Engineer: The target is DNA polymerase III subunit chi, from Gammaproteobacteria: MPNPTVDFYLLSTLSQEDLHRFTCRLIDKAYLLQKKIFIQVSSHEEGQRIDELLWTFRDISFIPHNYLGINSVIDPLLSVNIAINKPSVLGAEILLNLSDKVPTYFPEFSRIIEVVSAEKENKNQSRQKYKFYKAQNCLLTTHNISTS
The starting antibody Fv, numbered sequentially along each chain, is: VH: QVQLQQSDAELVKPGASVKISCKASGYIFTLYIAHWAKQKPEQGLEWIGYIYAGSGETKYNEKFKGKATLTADKSSSTAYMQLNSLTSEDSAVYFCKRSPSDHWGQGTTLTVSS VL: DIQMTQSPASLSVSVGETVTITCRASENVEWDLAWYQQKQGKSPQLLVYAADTLADGVPSRFSGSGSGTQYSLKINSLQSEDFGSYYCQHENALLITFGGGTRLEIK

Analyst: Every structure and outcome here is a model's prediction, not a laboratory measurement.

Engineer: What does heavy L31G + light Y49L do?

Analyst: The mutant is predicted to bind worse than the starting design, and its pose is uncertain. Heavy L31 in CDR-H1 originally rests against target P2, and framework light Y49 against target K134. Shrinking either could remove useful packing.

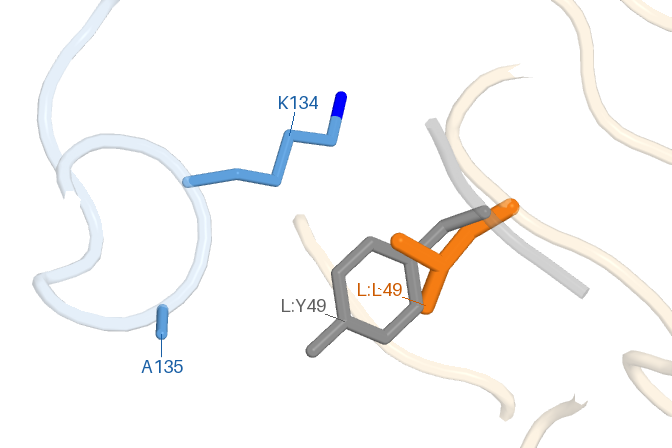
Light Y49L near target K134 and A135, with the old side chain gray, the new one orange and target residues blue. Throughout, dashed lines are the polar contacts of just the one model drawn; only those that persist from model to model count as bonds in the text.

Engineer: And light W31F+N92D?

Analyst: Binding is less likely, by the model, with no reliable placement. Light W31 in CDR-L1 spans target L10, S126, R127 and Y130, which phenylalanine may cover less fully. Light N92 in CDR-L3 hydrogen-bonds to target T142's backbone, and aspartate lacks its donor group.

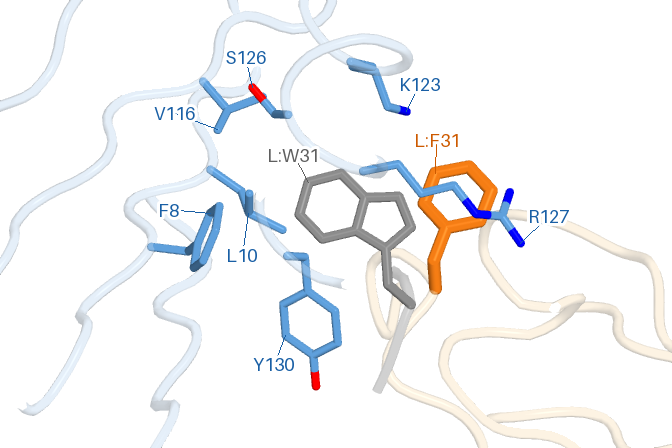
Light W31F laid onto the earlier pose, near target L10, S126, R127 and Y130.

Engineer: How about light E30M+N92S+A93N?

Analyst: It is predicted to bind worse, without a settled pose. Methionine cannot keep light E30's salt bridge to target K123, and serine may fall short of target T142. Light A93 only grazes the target beforehand. Blame cannot be apportioned.

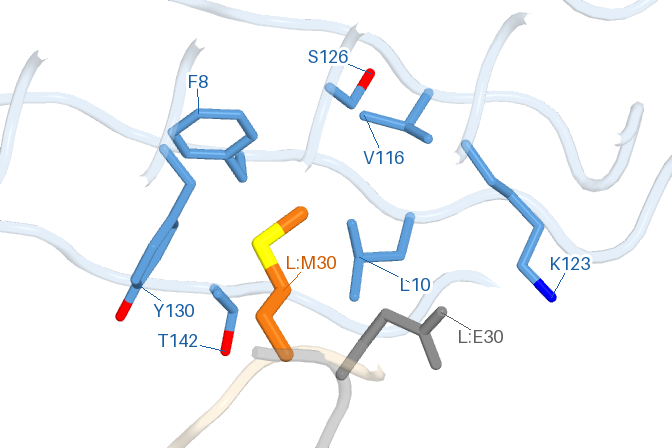
Light E30M near target L10 and K123.

Engineer: What comes of light W31I+D52Q?

Analyst: The model rates it less likely to bind and cannot place it confidently. Isoleucine lacks the broad ring, while glutamine removes the charge that pairs light D52, in CDR-L2, with target R127 and K131.

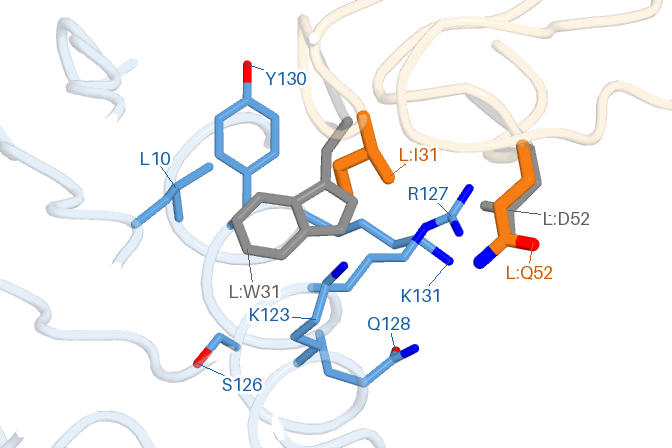
Light W31I+D52Q laid onto the earlier pose, near target L10, R127, Y130 and K131.

Engineer: In CDR-H3, what about heavy P100Y+S101L?

Analyst: Predicted binding is worse, and the pose is unresolved. Heavy P100 sits against target N137 and C138, with heavy S101 just brushing N137. Larger residues may crowd that loop, or losing proline may loosen CDR-H3.

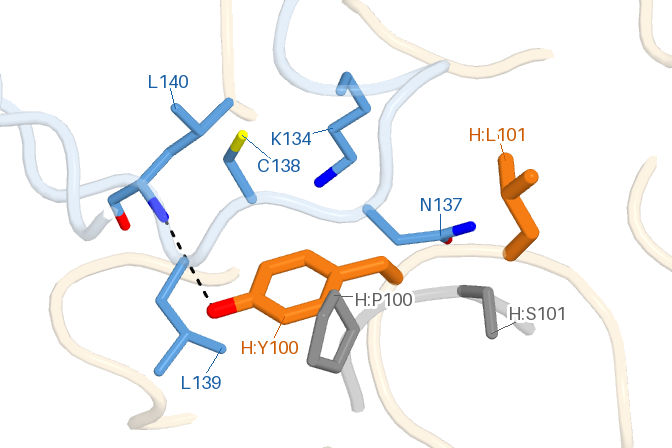
Heavy P100Y+S101L near target N137 and C138.

Engineer: And heavy L31W + light E27Y?

Analyst: This mutant is less likely to bind, by the model, which finds no dependable arrangement. Tryptophan may be too bulky beside target P2. Light E27 has no lasting contact to explain the result.

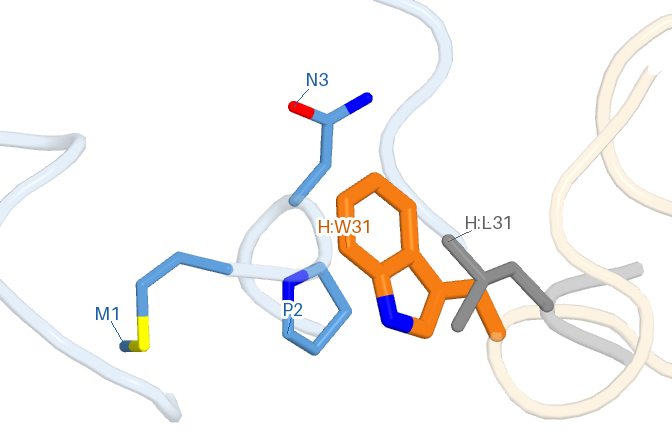
Heavy L31W near target M1, P2 and N3.

Engineer: What about heavy L31T + light L94G?

Analyst: It is predicted to bind better, and both substitutions enter the current lead. Heavy T31 hydrogen-bonds through its backbone to target N3. Light G94 merely skims target L139, where leucine packed, but heavy I33 now packs there. Light A50 and A93 gain backbone hydrogen bonds to target R127 and L140. Smaller side chains may let the loops settle closer, though neither substitution is isolated.

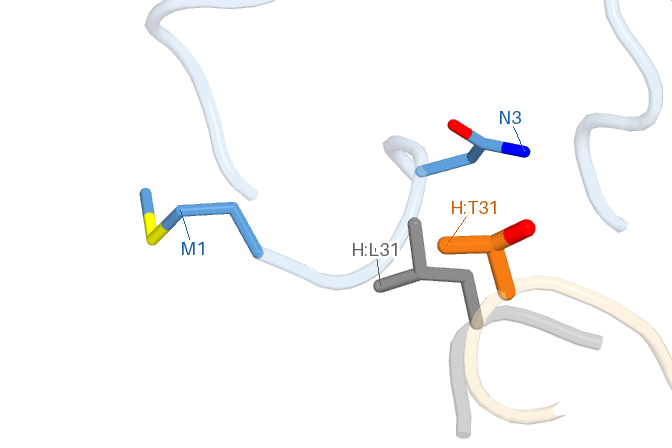
Heavy L31T near target M1 and N3, with the old binder laid onto the new pose.

Engineer: How does light Y49F+T53I compare?

Analyst: It is predicted to bind worse than the current lead. Light F49 packs against target K134, which the tyrosine now hardly reaches. Light I53 trades threonine's hydrogen bond to target K131 for packing. Both remove a hydroxyl, but these contacts don't show which matters.

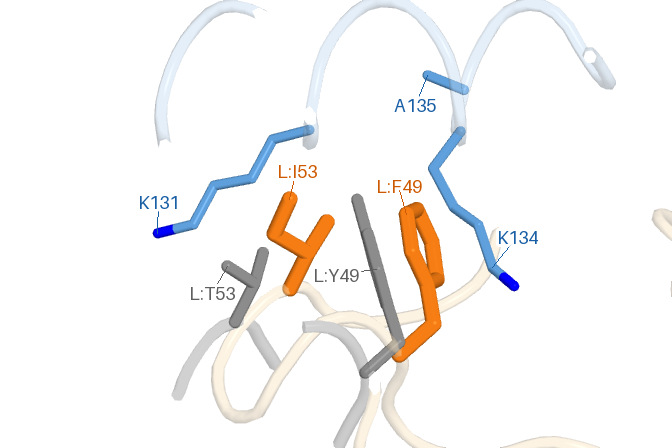
Light Y49F+T53I near target K131 and K134.

Engineer: And heavy P100A + light N92R+G94S?

Analyst: The model finds binding far less likely, with no trustworthy pose. In the current lead, heavy P100 meets target K134 and N137, and light N92 lies against target T141 and bonds to T142. Alanine offers less surface, while arginine and serine may crowd CDR-L3 against the target strand.

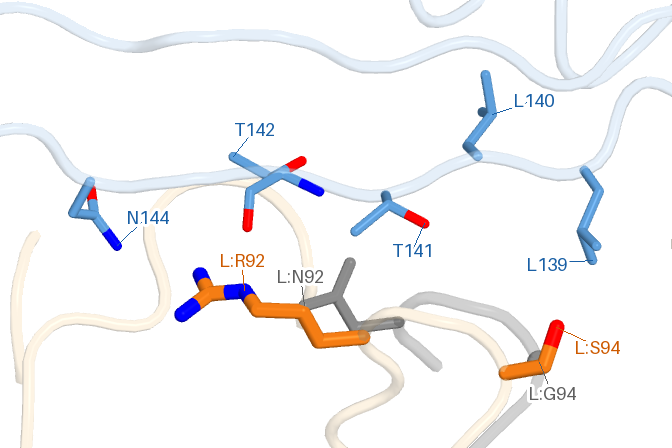
Light N92R+G94S near target L139, T141 and T142.

Engineer: What does light E91N+N92S give?

Analyst: Worse predicted binding, and a doubtful placement. Asparagine cannot maintain the salt bridge from light E91 to target K134, and serine shortens the side chain that bonds to target T142.

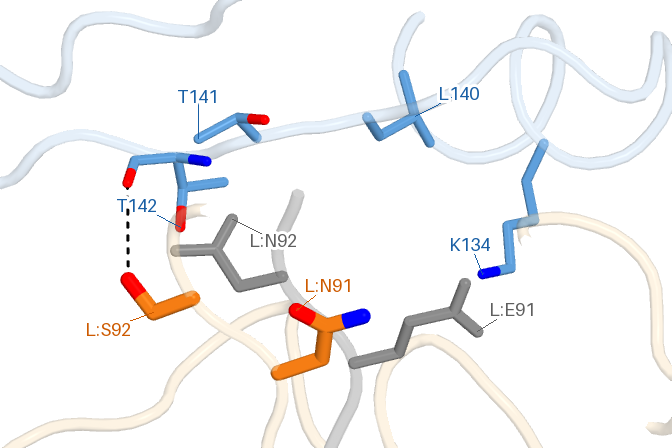
Light E91N+N92S near target K134, T141 and T142.

Engineer: How about light N28G+D32E?

Analyst: Predicted binding is about the same, so the current lead stays. Light G28 largely gives up asparagine's packing and hydrogen bonds with target N144. Light E32 hydrogen-bonds to target T142, replacing aspartate's contacts with Y130 and K134. The changes may offset each other, or both matter little.

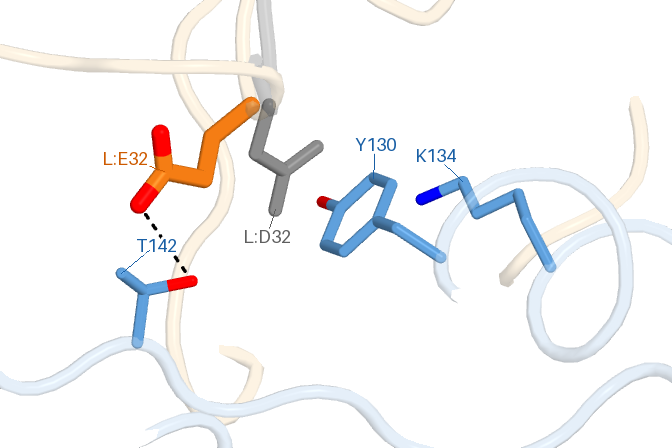
Light D32E near target Y130, K134 and T142.

Engineer: And light D32Y+E91D?

Analyst: It is predicted to bind far worse, and no clear pose emerges. Both original acids pair with target K134. Tyrosine may overfill the space beside target Y130, while aspartate shortens the remaining acid's reach.

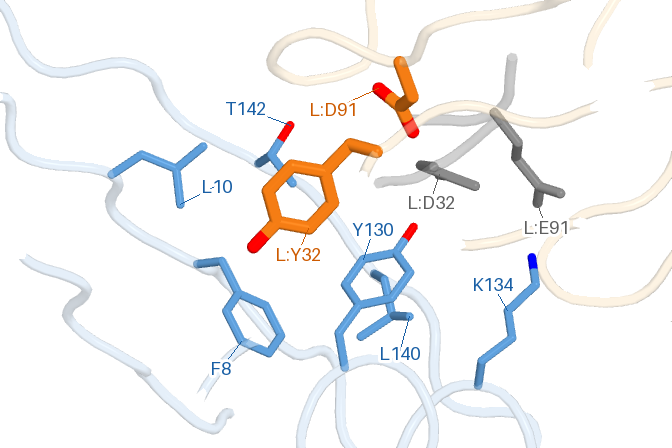
Light D32Y+E91D near target Y130, K134 and T142.

Engineer: What about heavy G54Y + light D32N?

Analyst: Binding is more likely, by the model, and this becomes the current lead. Light N32 loses the salt bridge to target K134 but hydrogen-bonds to Y130 and T142. Light E91 takes over the bond to target T142's backbone from light N92, which now bonds to target N144 as light N28 loosens there. A neutral amide may suit this network. Heavy Y54 in CDR-H2 makes no steady contact, yet could contribute indirectly.

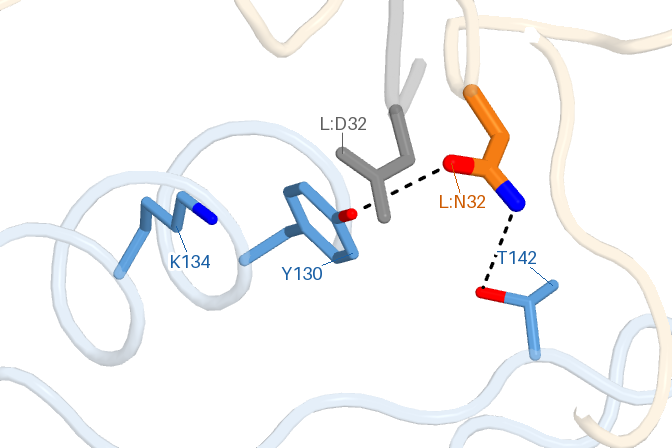
Light D32N near target Y130, K134 and T142.

Engineer: How does light W31M+E91H fare?

Analyst: Far worse predicted binding, with the pose left uncertain. Methionine probably cannot match tryptophan's coverage, which now includes target F8 and K123. Histidine may disturb light E91's fit against target T141 and T142.

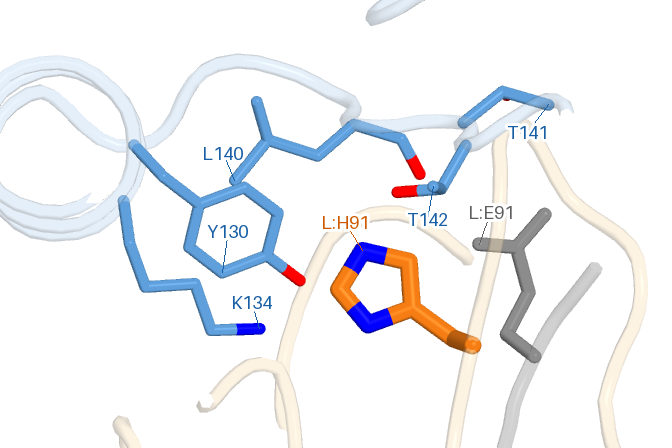
Light E91H laid onto the earlier pose, near target T141 and T142.

Engineer: And heavy Y27S + light D52E+T53I?

Analyst: This mutant is predicted to bind far better, and all three substitutions are kept. Light E52 retains the salt bridge to target R127 but not K131. Light I53 packs along both, in place of threonine's hydrogen bond. Heavy position 27 has no steady contact either way, but heavy F29 gains target M1 and P2, and heavy T30 gains N137, suggesting CDR-H1 shifts. Heavy T31 leaves target P2, and light N32 loses both hydrogen bonds. Since T53I also appears in a poorer mutant, its value may depend on its partners.

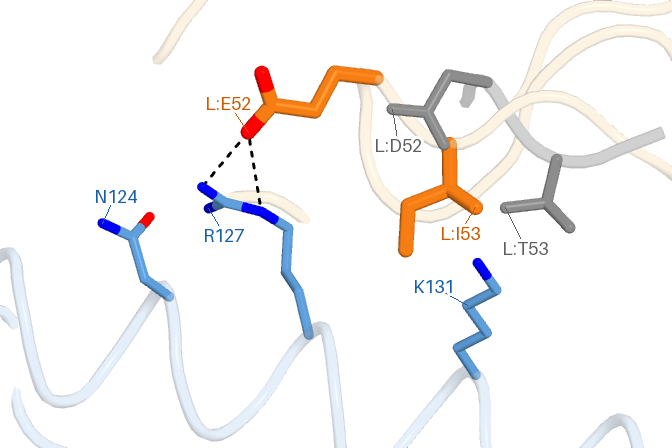
Light D52E+T53I near target R127 and K131.

Engineer: Which design is best overall?

Analyst: That one, combining heavy Y27S+L31T+G54Y with light D32N+D52E+T53I+L94G. It has a confident modelled interface and is predicted to bind far better than the start: VH: QVQLQQSDAELVKPGASVKISCKASGSIFTTYIAHWAKQKPEQGLEWIGYIYAYSGETKYNEKFKGKATLTADKSSSTAYMQLNSLTSEDSAVYFCKRSPSDHWGQGTTLTVSS VL: DIQMTQSPASLSVSVGETVTITCRASENVEWNLAWYQQKQGKSPQLLVYAAEILADGVPSRFSGSGSGTQYSLKINSLQSEDFGSYYCQHENAGLITFGGGTRLEIK

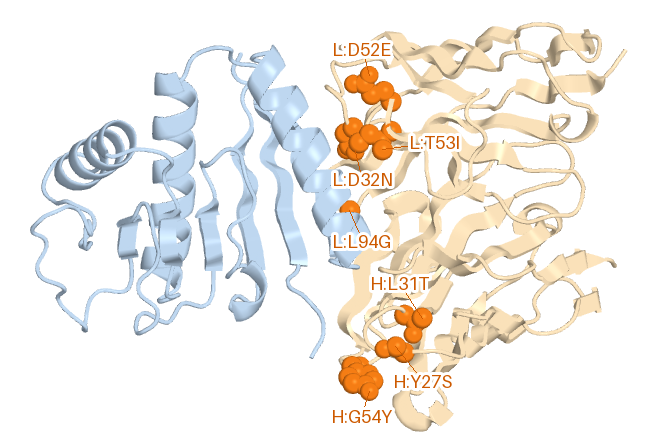
The final complex, with the target pale blue, the binder pale orange and side chains differing from the start as orange spheres.

Engineer: What does this target want from a binder?

Analyst: The predictions favor a broad aromatic at light 31, covering target F8, L10 and the helix from K123 to Y130. They favor acids opposite that helix's positive charges: light E30 for K123, light E52 for R127 and heavy D102 for K134. Light Y49 and I53 add packing along it.

Light 28, 29 and 91 to 93 hydrogen-bond with target T142 and N144, with a compact polar residue nearby at light 32 and glycine at light 94. Heavy F29 and Y32 cover the target's N-terminus, heavy I33 and Y52 meet L139, and heavy P100 meets N137 and C138.

The predictions discourage replacing light W31, E91 or N92, or heavy P100, and putting large aromatics at light 32 or heavy 31. Every mutant combines substitutions, so these individual preferences remain inferences.